Q: The target is an archaeal Nmd3 N-terminal domain-containing protein.

Target sequence: MSKSTHFNNPKYFEAIIQLRPYNQEVFEFIEKQIQNKNNQEYFISKIEELKTGIDIYFSSQRYARTLGQLLKRKFPKGELLITKKMHTRDRMTDRELSRATVLFRLKKKRDDVKEE

Starting nanobody, numbered sequentially along the chain: EVQLLESGGGEVQPGGSLRLSCAASGFTISDYFMSWYRQAPGKQREWVSVILSRTFALYAESVKGRFTISRDNAKNTLYLQMSSLRAEDTAVYYCARLINAGGRDNVDSWGQGTLVTVKP

The predicted pose of the binder on its target:
């Protein structure tokens, strides 16, 4: 009898890492962290490229939160914000669905548009 | 019908370059994680590279810095640019469509393979 039935859904996710704004150094750091193919604890089900940055959908909330902390350590000037995105009480689904959003935001250079 | 058709293999001298292509039909390549694997004679098939998005790609340590994965969405085609080729790169190279990627891959479709031979 299988113990891990939630992994039958290839679109399954527990967390979204949101990287803002688009920044090559941050993306290269993320690439380095996720290139290890011997880590059975997670998979990536989806990546969305947005105008403002990139969203990466992780099957493991634990892995995504850890990656967020690594980002903050590597780029201390960045802001890390972890929030819960969804919570359901549906008895037919039988369990609490808690998904995290792990936002990592680098601050932009001071915006000179307001102060011509 | 999902179909993956590799081409561009051949014989090359050590240090040489080749570009492999994988023409996809029956699906839109940008909707999936796409990957290259290879299998040397008498060896198990091993992962080479995966493209996760236009800006994210991953590589096996043995090919990092020498191989570049890319795709052309208008042509629905995946590429592998190989340079600085070595004898140990000799293998049949396979294009693969993944259901998901990351710490482990879930491959749902394979191409027929294209042979790359690096002559000593």
């Amino acid at each position: 009898m299988s113990k891990s039935t939630h992994f039958n859904n290839p679109k399954y996710f527990e967390a979204i890492i949101q990287l803002r704004p688009y920044n090559q150094e941050v993306f290269e750091f993320i690439e380095k962290q996720i290139q290890n193919k011997n880590n059975q604890e997670y998979f990536i089900s989806k990546i969305e490229e947005l105008k403002t940055g990139i969203d990466i959908y992780f099957s493991s909330q634990r892995y995504a939160r850890t990656l967020g902390q690594l980002l903050k350590r590597k780029f201390p000037k960045g802001e890390l914000l972890i929030t819960k995105k969804m919570h359901t009480r549906d008895r037919m689904t039988d369990r609490e669905l808690s998904r995290a959003t792990v936002l990592f935001r680098l601050k932009k250079k001071r915006d000179d548009v307001k102060e011509e | 019908e999902v179909q993956l058709l590799e081409s561009g293999g051949g014989e090359v001298q050590p240090g040489g370059s080749l570009r492999l292509s994988c023409a996809a039909s029956g699906f839109t390549i940008s909707d999936y994680f796409m990957s290259w694997y290879r299998q040397a004679p008498g060896k198990q098939r091993e992962w080479v590279s995966v493209i996760l998005s236009r800006t994210f790609a991953l590589y096996a340590e043995s090919v990092k810095g020498r191989f570049t994965i890319s795709r052309d969405n208008a042509k629905n085609t995946l590429y592998l640019q190989m340079s600085s080729l070595r004898a140990e790169d000799t293998a049949v190279y396979y294009c693969a469509r993944l259901i998901n990627a990351g710490g482990r891959d879930n491959v749902d479709s394979w191409g027929q393979g294209t042979l790359v031979t690096v002559k000593p």

A: All structures and binding outcomes here are computed predictions, not measurements.

Q: What is F56L+G103P predicted to do to binding?

A: It strengthens predicted binding, and the variant becomes the incumbent, the design that mutations now build on. The pose shifts: binder Phe56 lies against target Phe27, Ile30, Ile47, Ile54 and Ile56, whereas leucine meets Tyr22. Binder Pro103 trades glycine's backbone hydrogen bond to target Tyr42 for packing on Asn38, Asn39 and Gln40. Proline may stiffen CDR3, but neither mutation can take the credit alone.

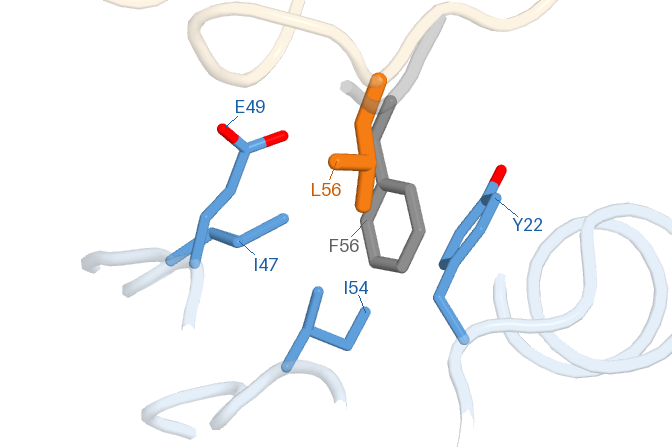
F56L near target Tyr22, Ile47, Glu49 and Ile54 (blue), with the old side chain gray, the new one orange and the old binder laid onto the new pose. Throughout, dashed lines are the polar contacts of just the one model drawn; the text goes by what most predictions agree on, which may be fewer bonds.

Q: Does R54E+P103G give better predicted affinity than the incumbent has?

A: No, poorer predicted affinity. Binder Arg54 forms a salt bridge with target Glu49, while the like-charged glutamate finds no lasting partner. Glycine at binder position 103 only grazes the target loop that proline rests against. Either loss could explain the decline.

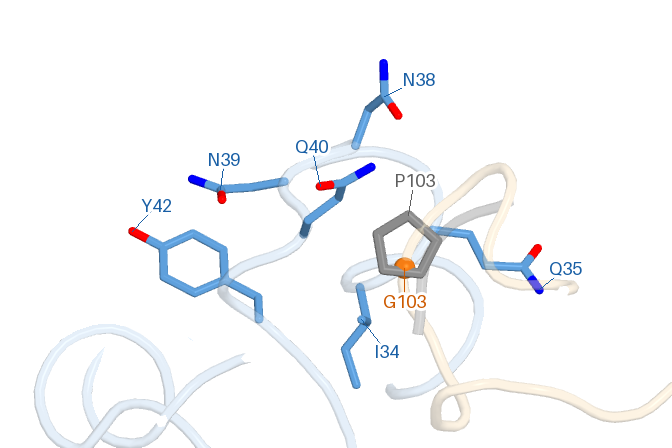
P103G beside target Asn38, Asn39, Gln40 and Tyr42.

Q: What is the expected affinity change for N100S+R104I?

A: A decrease is expected. Binder Ser100 keeps asparagine's contact with target Phe43, and Ile104 settles against target Gln40, which arginine only brushes. Packing is kept or gained, so the contacts do not explain the drop.

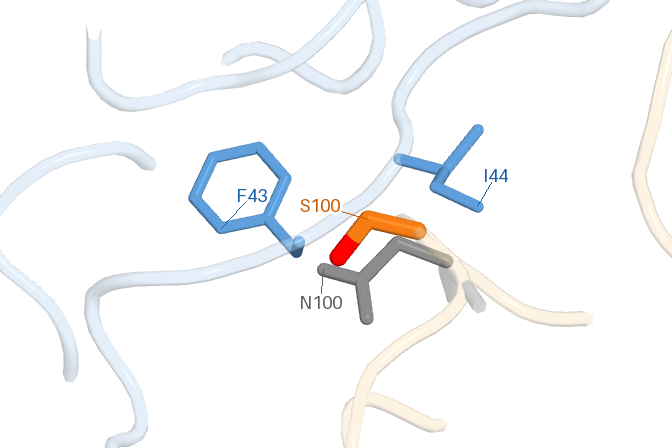
N100S beside target Phe43 and Ile44.

Q: Does S53D+L58D favour or disfavour modelled binding?

A: It strongly disfavours modelled binding, and no reliable pose emerges. In the incumbent, binder Ser53 hydrogen-bonds to target Glu49, and Leu58 lies against target Phe27 and Glu31. Each aspartate would put negative charge near a target glutamate, so repulsion is a plausible cause.

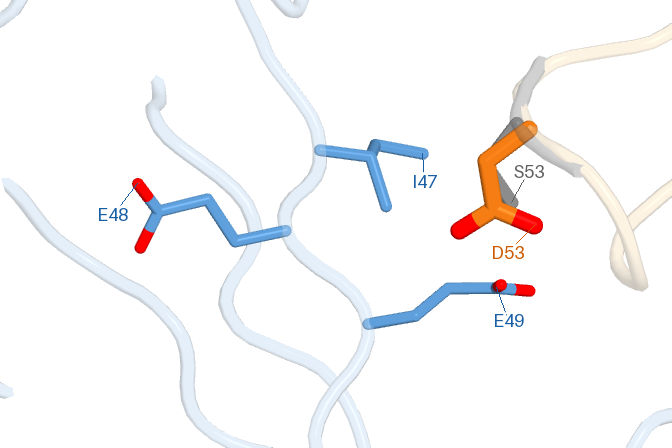
S53D, laid onto the earlier design's pose, near target Ile47, Glu48 and Glu49.

Q: What does L58I+N100M do to predicted binding?

A: It weakens predicted binding. Binder Ile58 touches target Phe27 and Glu31 just as leucine does, while Met100 keeps target Phe43 and also reaches Pro10. The extra hydrophobic contact offers no clear reason for the loss.

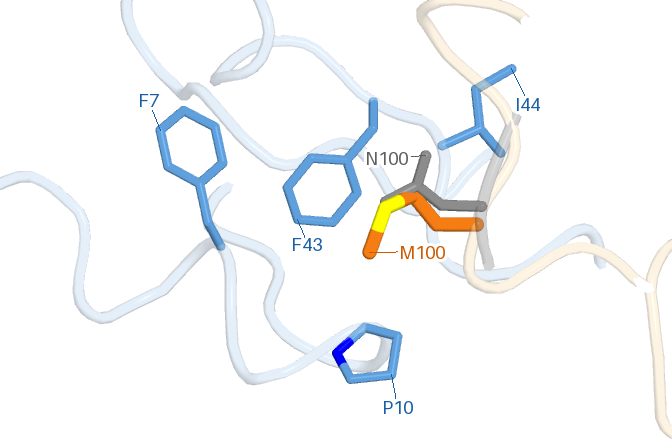
N100M among target Phe7, Pro10, Phe43 and Ile44.

Q: Is L52Y predicted to have better affinity than the incumbent?

A: No, predicted affinity is about equal, so binder Leu52 stays. Tyrosine preserves the packing on target Phe27 and Ile47 and adds a hydrogen bond to Glu31. That gain may be offset elsewhere, since binder Arg54 loses its salt bridge and binder Asp105 comes close to the like-charged Glu31.

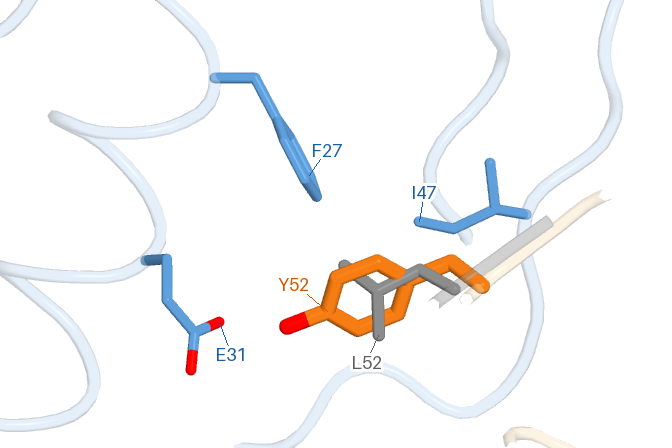
L52Y beside target Phe27, Glu31 and Ile47.

Q: What affinity change is expected for L52G?

A: A large predicted decrease. Glycine has no side chain to replace binder Leu52 against target Phe27 and Ile47, and it makes no stable contact. Since tyrosine is tolerated, this position seems to need enough bulk to cover that hydrophobic patch.

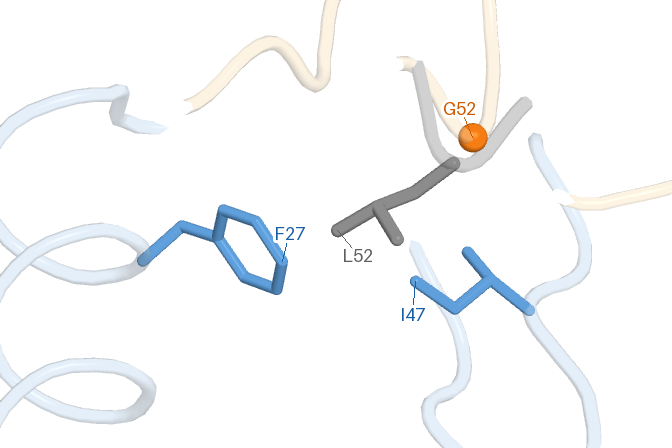
L52G beside target Phe27 and Ile47.

Q: Does S53Y favour predicted binding or disfavour it?

A: It heavily disfavours predicted binding. Tyrosine still touches target Glu49, but loses serine's hydrogen bond to it and the contact with Ile47. Neighbouring binder Thr55 also loses its hydrogen bonds to Glu49. The ring is probably too bulky for this close polar network.

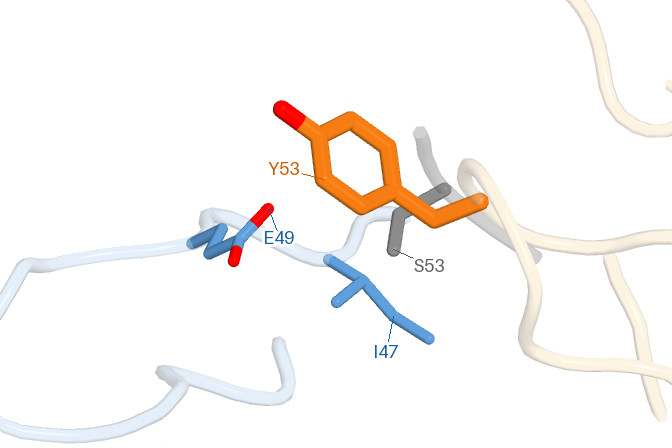
S53Y beside target Ile47 and Glu49.

Q: What does F33L do to modelled binding?

A: It greatly weakens modelled binding. Binder Phe33, in CDR1, spans target Ile44, Ser45 and Lys46, whereas leucine hardly reaches Ile44. The pose shifts, and binder Leu52 and Thr55 lose contacts too, which suggests that a poor fit here can unsettle CDR2.

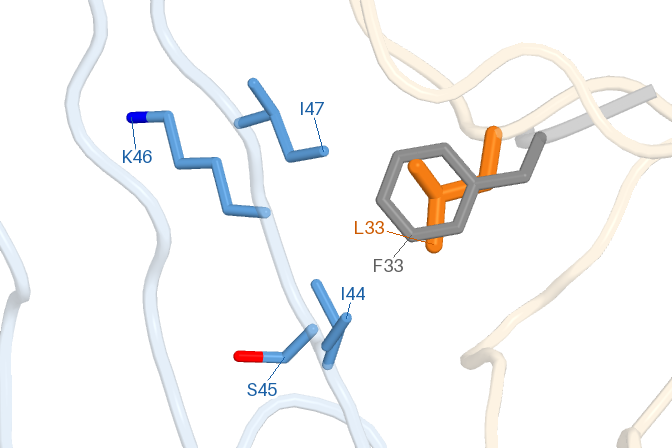
F33L beside target Ile44, Ser45, Lys46 and Ile47.

Q: Does S53R+P103H improve on the incumbent's predicted affinity?

A: No, predicted affinity is far poorer. The variant replaces binder Ser53, which bonds to target Glu49, and Pro103, which fits against target Asn38, Asn39 and Gln40. Larger side chains may crowd either site, but without a trustworthy pose their contacts are unknown.

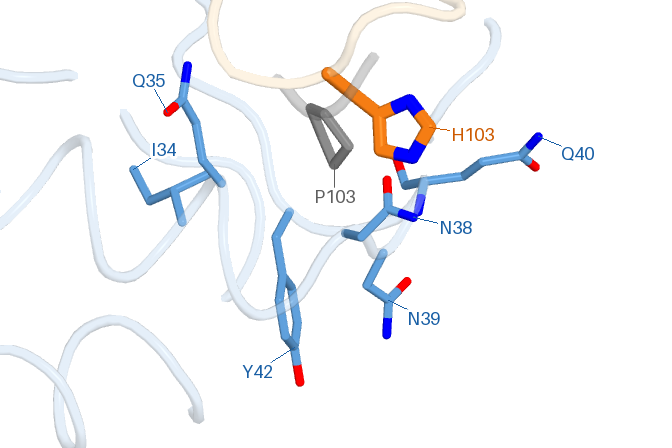
P103H near target Asn38, Asn39, Gln40 and Tyr42.

Q: What is the expected affinity change for G102A?

A: A predicted decrease. Binder Gly102 makes a backbone hydrogen bond to target Gln35, while alanine instead presses against Glu31, Ile34 and Ile44. Binder Phe33 loses target Ile44, and the salt bridge from binder Arg54 disappears. Even one added methyl group may disturb the surrounding fit.

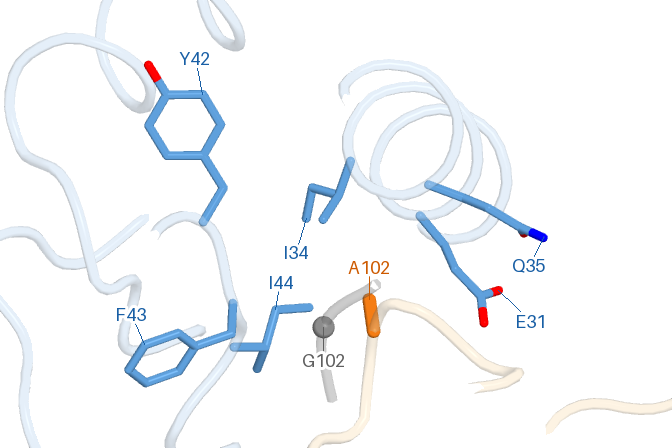
G102A among target Glu31, Ile34, Gln35 and Ile44.

Q: Is F33H+L56D predicted to favour binding or disfavour it?

A: It sharply disfavours predicted binding, and the binder cannot be placed with confidence. Binder Phe33 normally covers target Ile44 through Lys46, and Leu56 meets target Tyr22. Polar histidine and charged aspartate probably suit these packing roles poorly, though their effects cannot be separated.

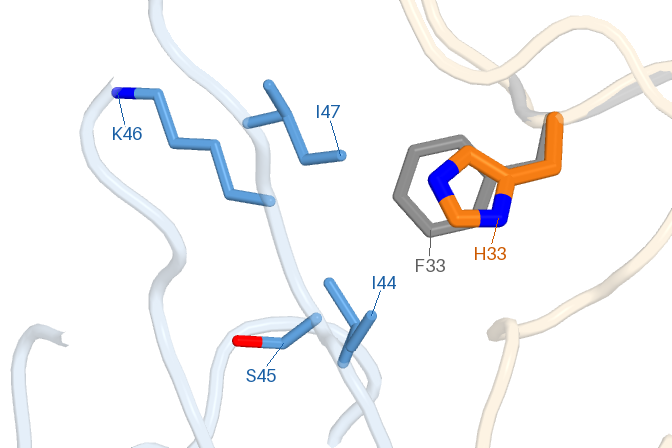
F33H, laid onto the earlier design's pose, near target Ile44, Ser45, Lys46 and Ile47.

Q: What is L58S predicted to do to binding?

A: It strengthens predicted binding, and this variant becomes the incumbent. Binder Leu58 rests on target Phe27 and Glu31, whereas serine hydrogen-bonds to Glu31. A small hydroxyl group plausibly suits that carboxylate better than a hydrocarbon does. The binder's CDR3 also gains contacts, with Ile99 reaching target Pro10 and Arg104 bonding to target Asn38.

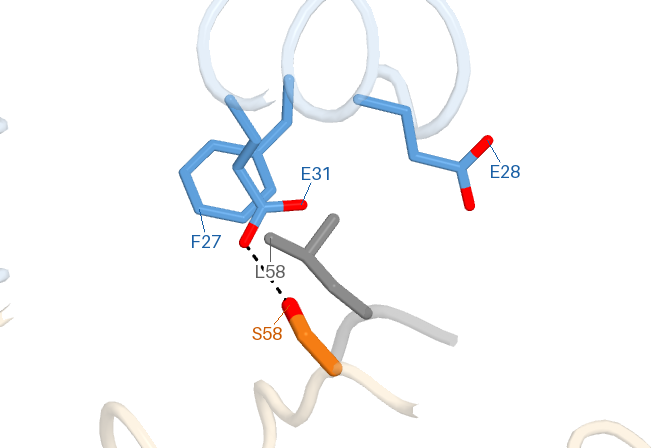
L58S beside target Phe27, Glu28 and Glu31.

Q: Does L56I+A101Y give better computed affinity than the incumbent has?

A: Yes, better computed affinity, and both mutations are carried forward. Binder Ile56 keeps target Tyr22 and Phe27, exchanging Ile47 and a backbone bond to Glu49 for contact with Ile54. Binder Tyr101 retains alanine's backbone hydrogen bond with target Ile44, packs against Ile44 and Glu31, and hydrogen-bonds to Glu31. Its ring and hydroxyl seem suited to this mixed surface, although either mutation may drive the gain.

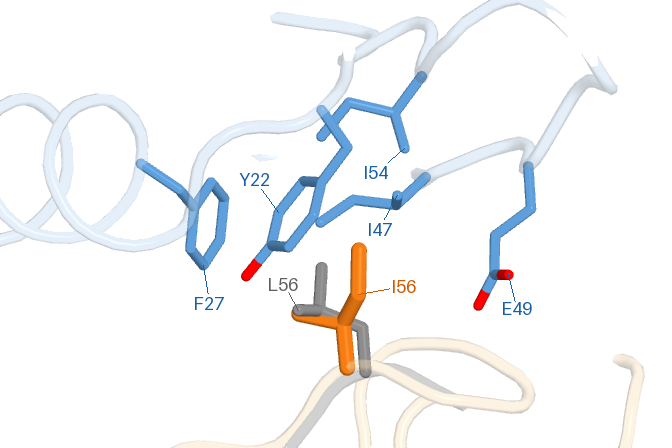
L56I among target Tyr22, Phe27, Ile47, Glu49 and Ile54.

Q: What affinity change is expected for F33I+I99V?

A: None to speak of is predicted, so the incumbent stays. Binder Val99 touches target Asn8 and Pro10 as isoleucine does. Binder Ile33 keeps only Ser45 of the target stretch from Ile44 to Ile47. The contacts do not explain why this is tolerated when F33L, in an earlier background, is so costly.

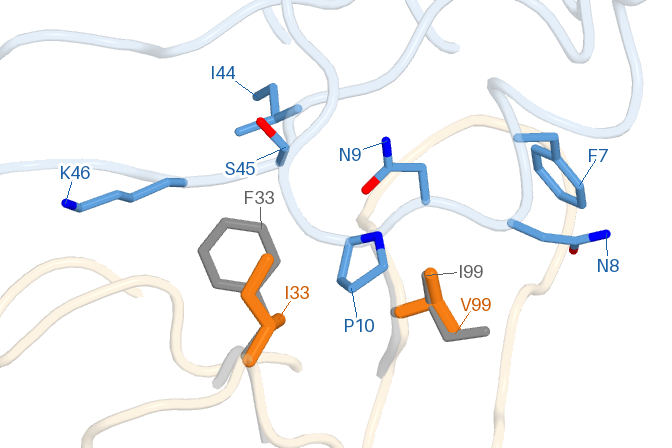
I99V and F33I near target Asn8, Pro10, Ile44, Ser45 and Lys46.

Q: Does I56Y+P103Y favour or disfavour modelled binding?

A: It disfavours modelled binding. Binder Tyr56 keeps target Tyr22 and Ile54 but swaps Phe27 for Glu49. Binder Tyr103 keeps target Asn38 and Asn39 and trades Gln35 for Gln40, while neighbouring Arg104 loses its packing on target Phe7 and its hydrogen bond to Gln40. Either ring may displace useful contacts.

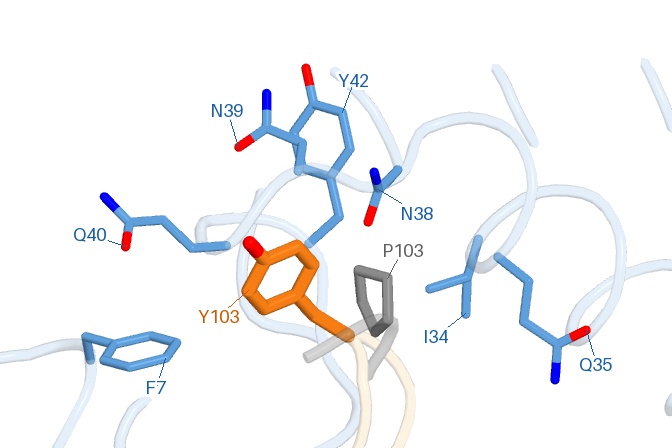
P103Y near target Phe7, Gln35, Asn38, Asn39 and Gln40.

Q: What does S53R+I56L do to predicted binding?

A: It weakens predicted binding. Binder Arg53 bonds to the backbone of target Ile47 but gives up serine's hydrogen bond to Glu49, with no salt bridge in return. Binder Leu56 touches target Ile47 in place of Ile54. Opposite charge seems no substitute for a well-placed hydroxyl, though the leucine may also contribute.

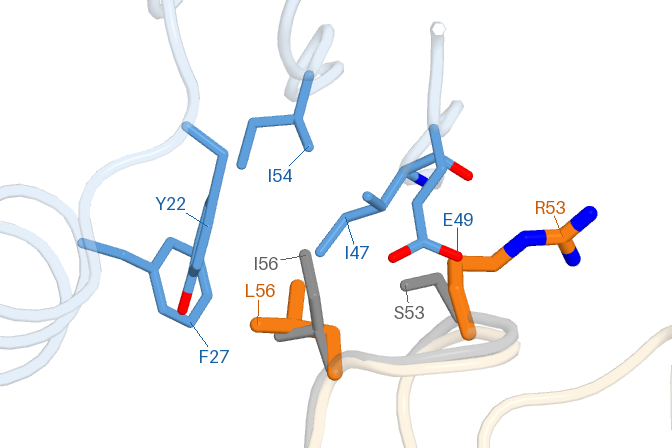
I56L and S53R near target Tyr22, Phe27, Ile47, Glu49 and Ile54.

Q: Does I56Y alone give better predicted affinity than the incumbent has?

A: No, poorer predicted affinity. Tyrosine keeps target Phe27 but leaves Tyr22 and Ile54 for Gln24, Glu28 and Glu31, hydrogen-bonding to the last. Binder Leu52 and Tyr101 also lose packing. The more compact isoleucine appears to fit this hydrophobic site better.

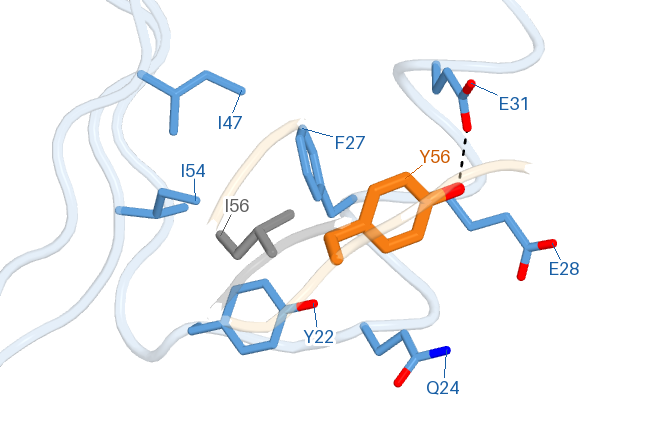
I56Y among target Tyr22, Gln24, Phe27, Glu28, Glu31 and Ile54.

Q: What is the expected affinity change for I99P+Y101F?

A: A decrease is expected. Lacking the hydroxyl, binder Phe101 loses the hydrogen bond to target Glu31. It also stops packing against target Ile44, though their backbone bond survives. Binder Pro99 keeps target Pro10 and trades Asn8 for a backbone bond to Lys11. The hydroxyl may matter, but this pair does not isolate it.

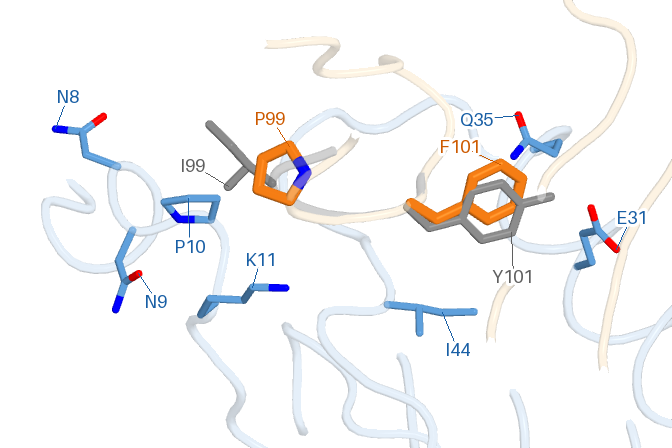
Y101F and I99P near target Asn8, Pro10, Lys11, Glu31 and Ile44.

Q: Which design is best overall?

A: The one carrying F56I+L58S+A101Y+G103P relative to the start. Its predicted binding is far better than the starting nanobody's, and its interface is modelled with confidence.

Final sequence: EVQLLESGGGEVQPGGSLRLSCAASGFTISDYFMSWYRQAPGKQREWVSVILSRTIASYAESVKGRFTISRDNAKNTLYLQMSSLRAEDTAVYYCARLINYGPRDNVDSWGQGTLVTVKP

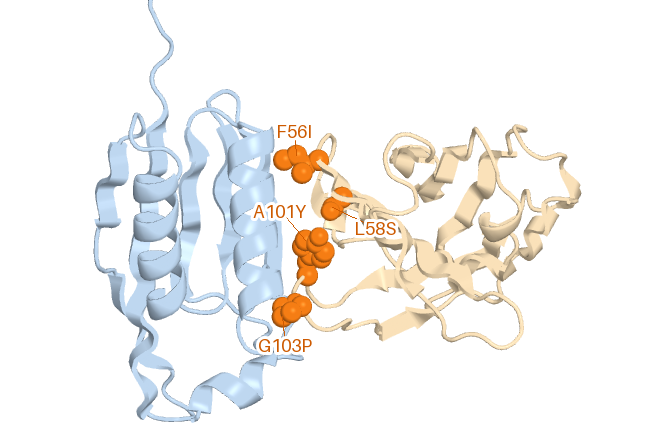
The final complex, with the target pale blue, the binder pale orange and side chains that differ from the start as orange spheres.

Q: What does this target want from a binder?

A: The predictions favour hydrophobic packing bordered by well-placed hydrogen bonds. Binder Leu52 and Ile56 cover target Tyr22, Phe27, Ile47 and Ile54, while binder Phe33 lies along target Ile44 to Ile47. Tyrosine is tolerated at binder position 52, as is isoleucine at 33 alongside I99V.

Target Glu49 is held by binder Ser53, Arg54 and Thr55, and target Glu31 by binder Ser58 and Tyr101, so hydroxyls and a positive charge appear to suit these acids. In the binder's CDR3, the favoured arrangement has Asn100 against target Phe7 and Phe43, the Tyr101 backbone paired with target Ile44, glycine at 102, and Pro103 against target Asn38 and Asn39.

Single mutations argue against removing the binder's side chain at 52, adding bulk at 53 or 102, and placing leucine at 33 or tyrosine at 56. Paired mutations suggest, less directly, keeping acidic side chains away from binder positions 53, 54, 56 and 58, which lie near the target's glutamates.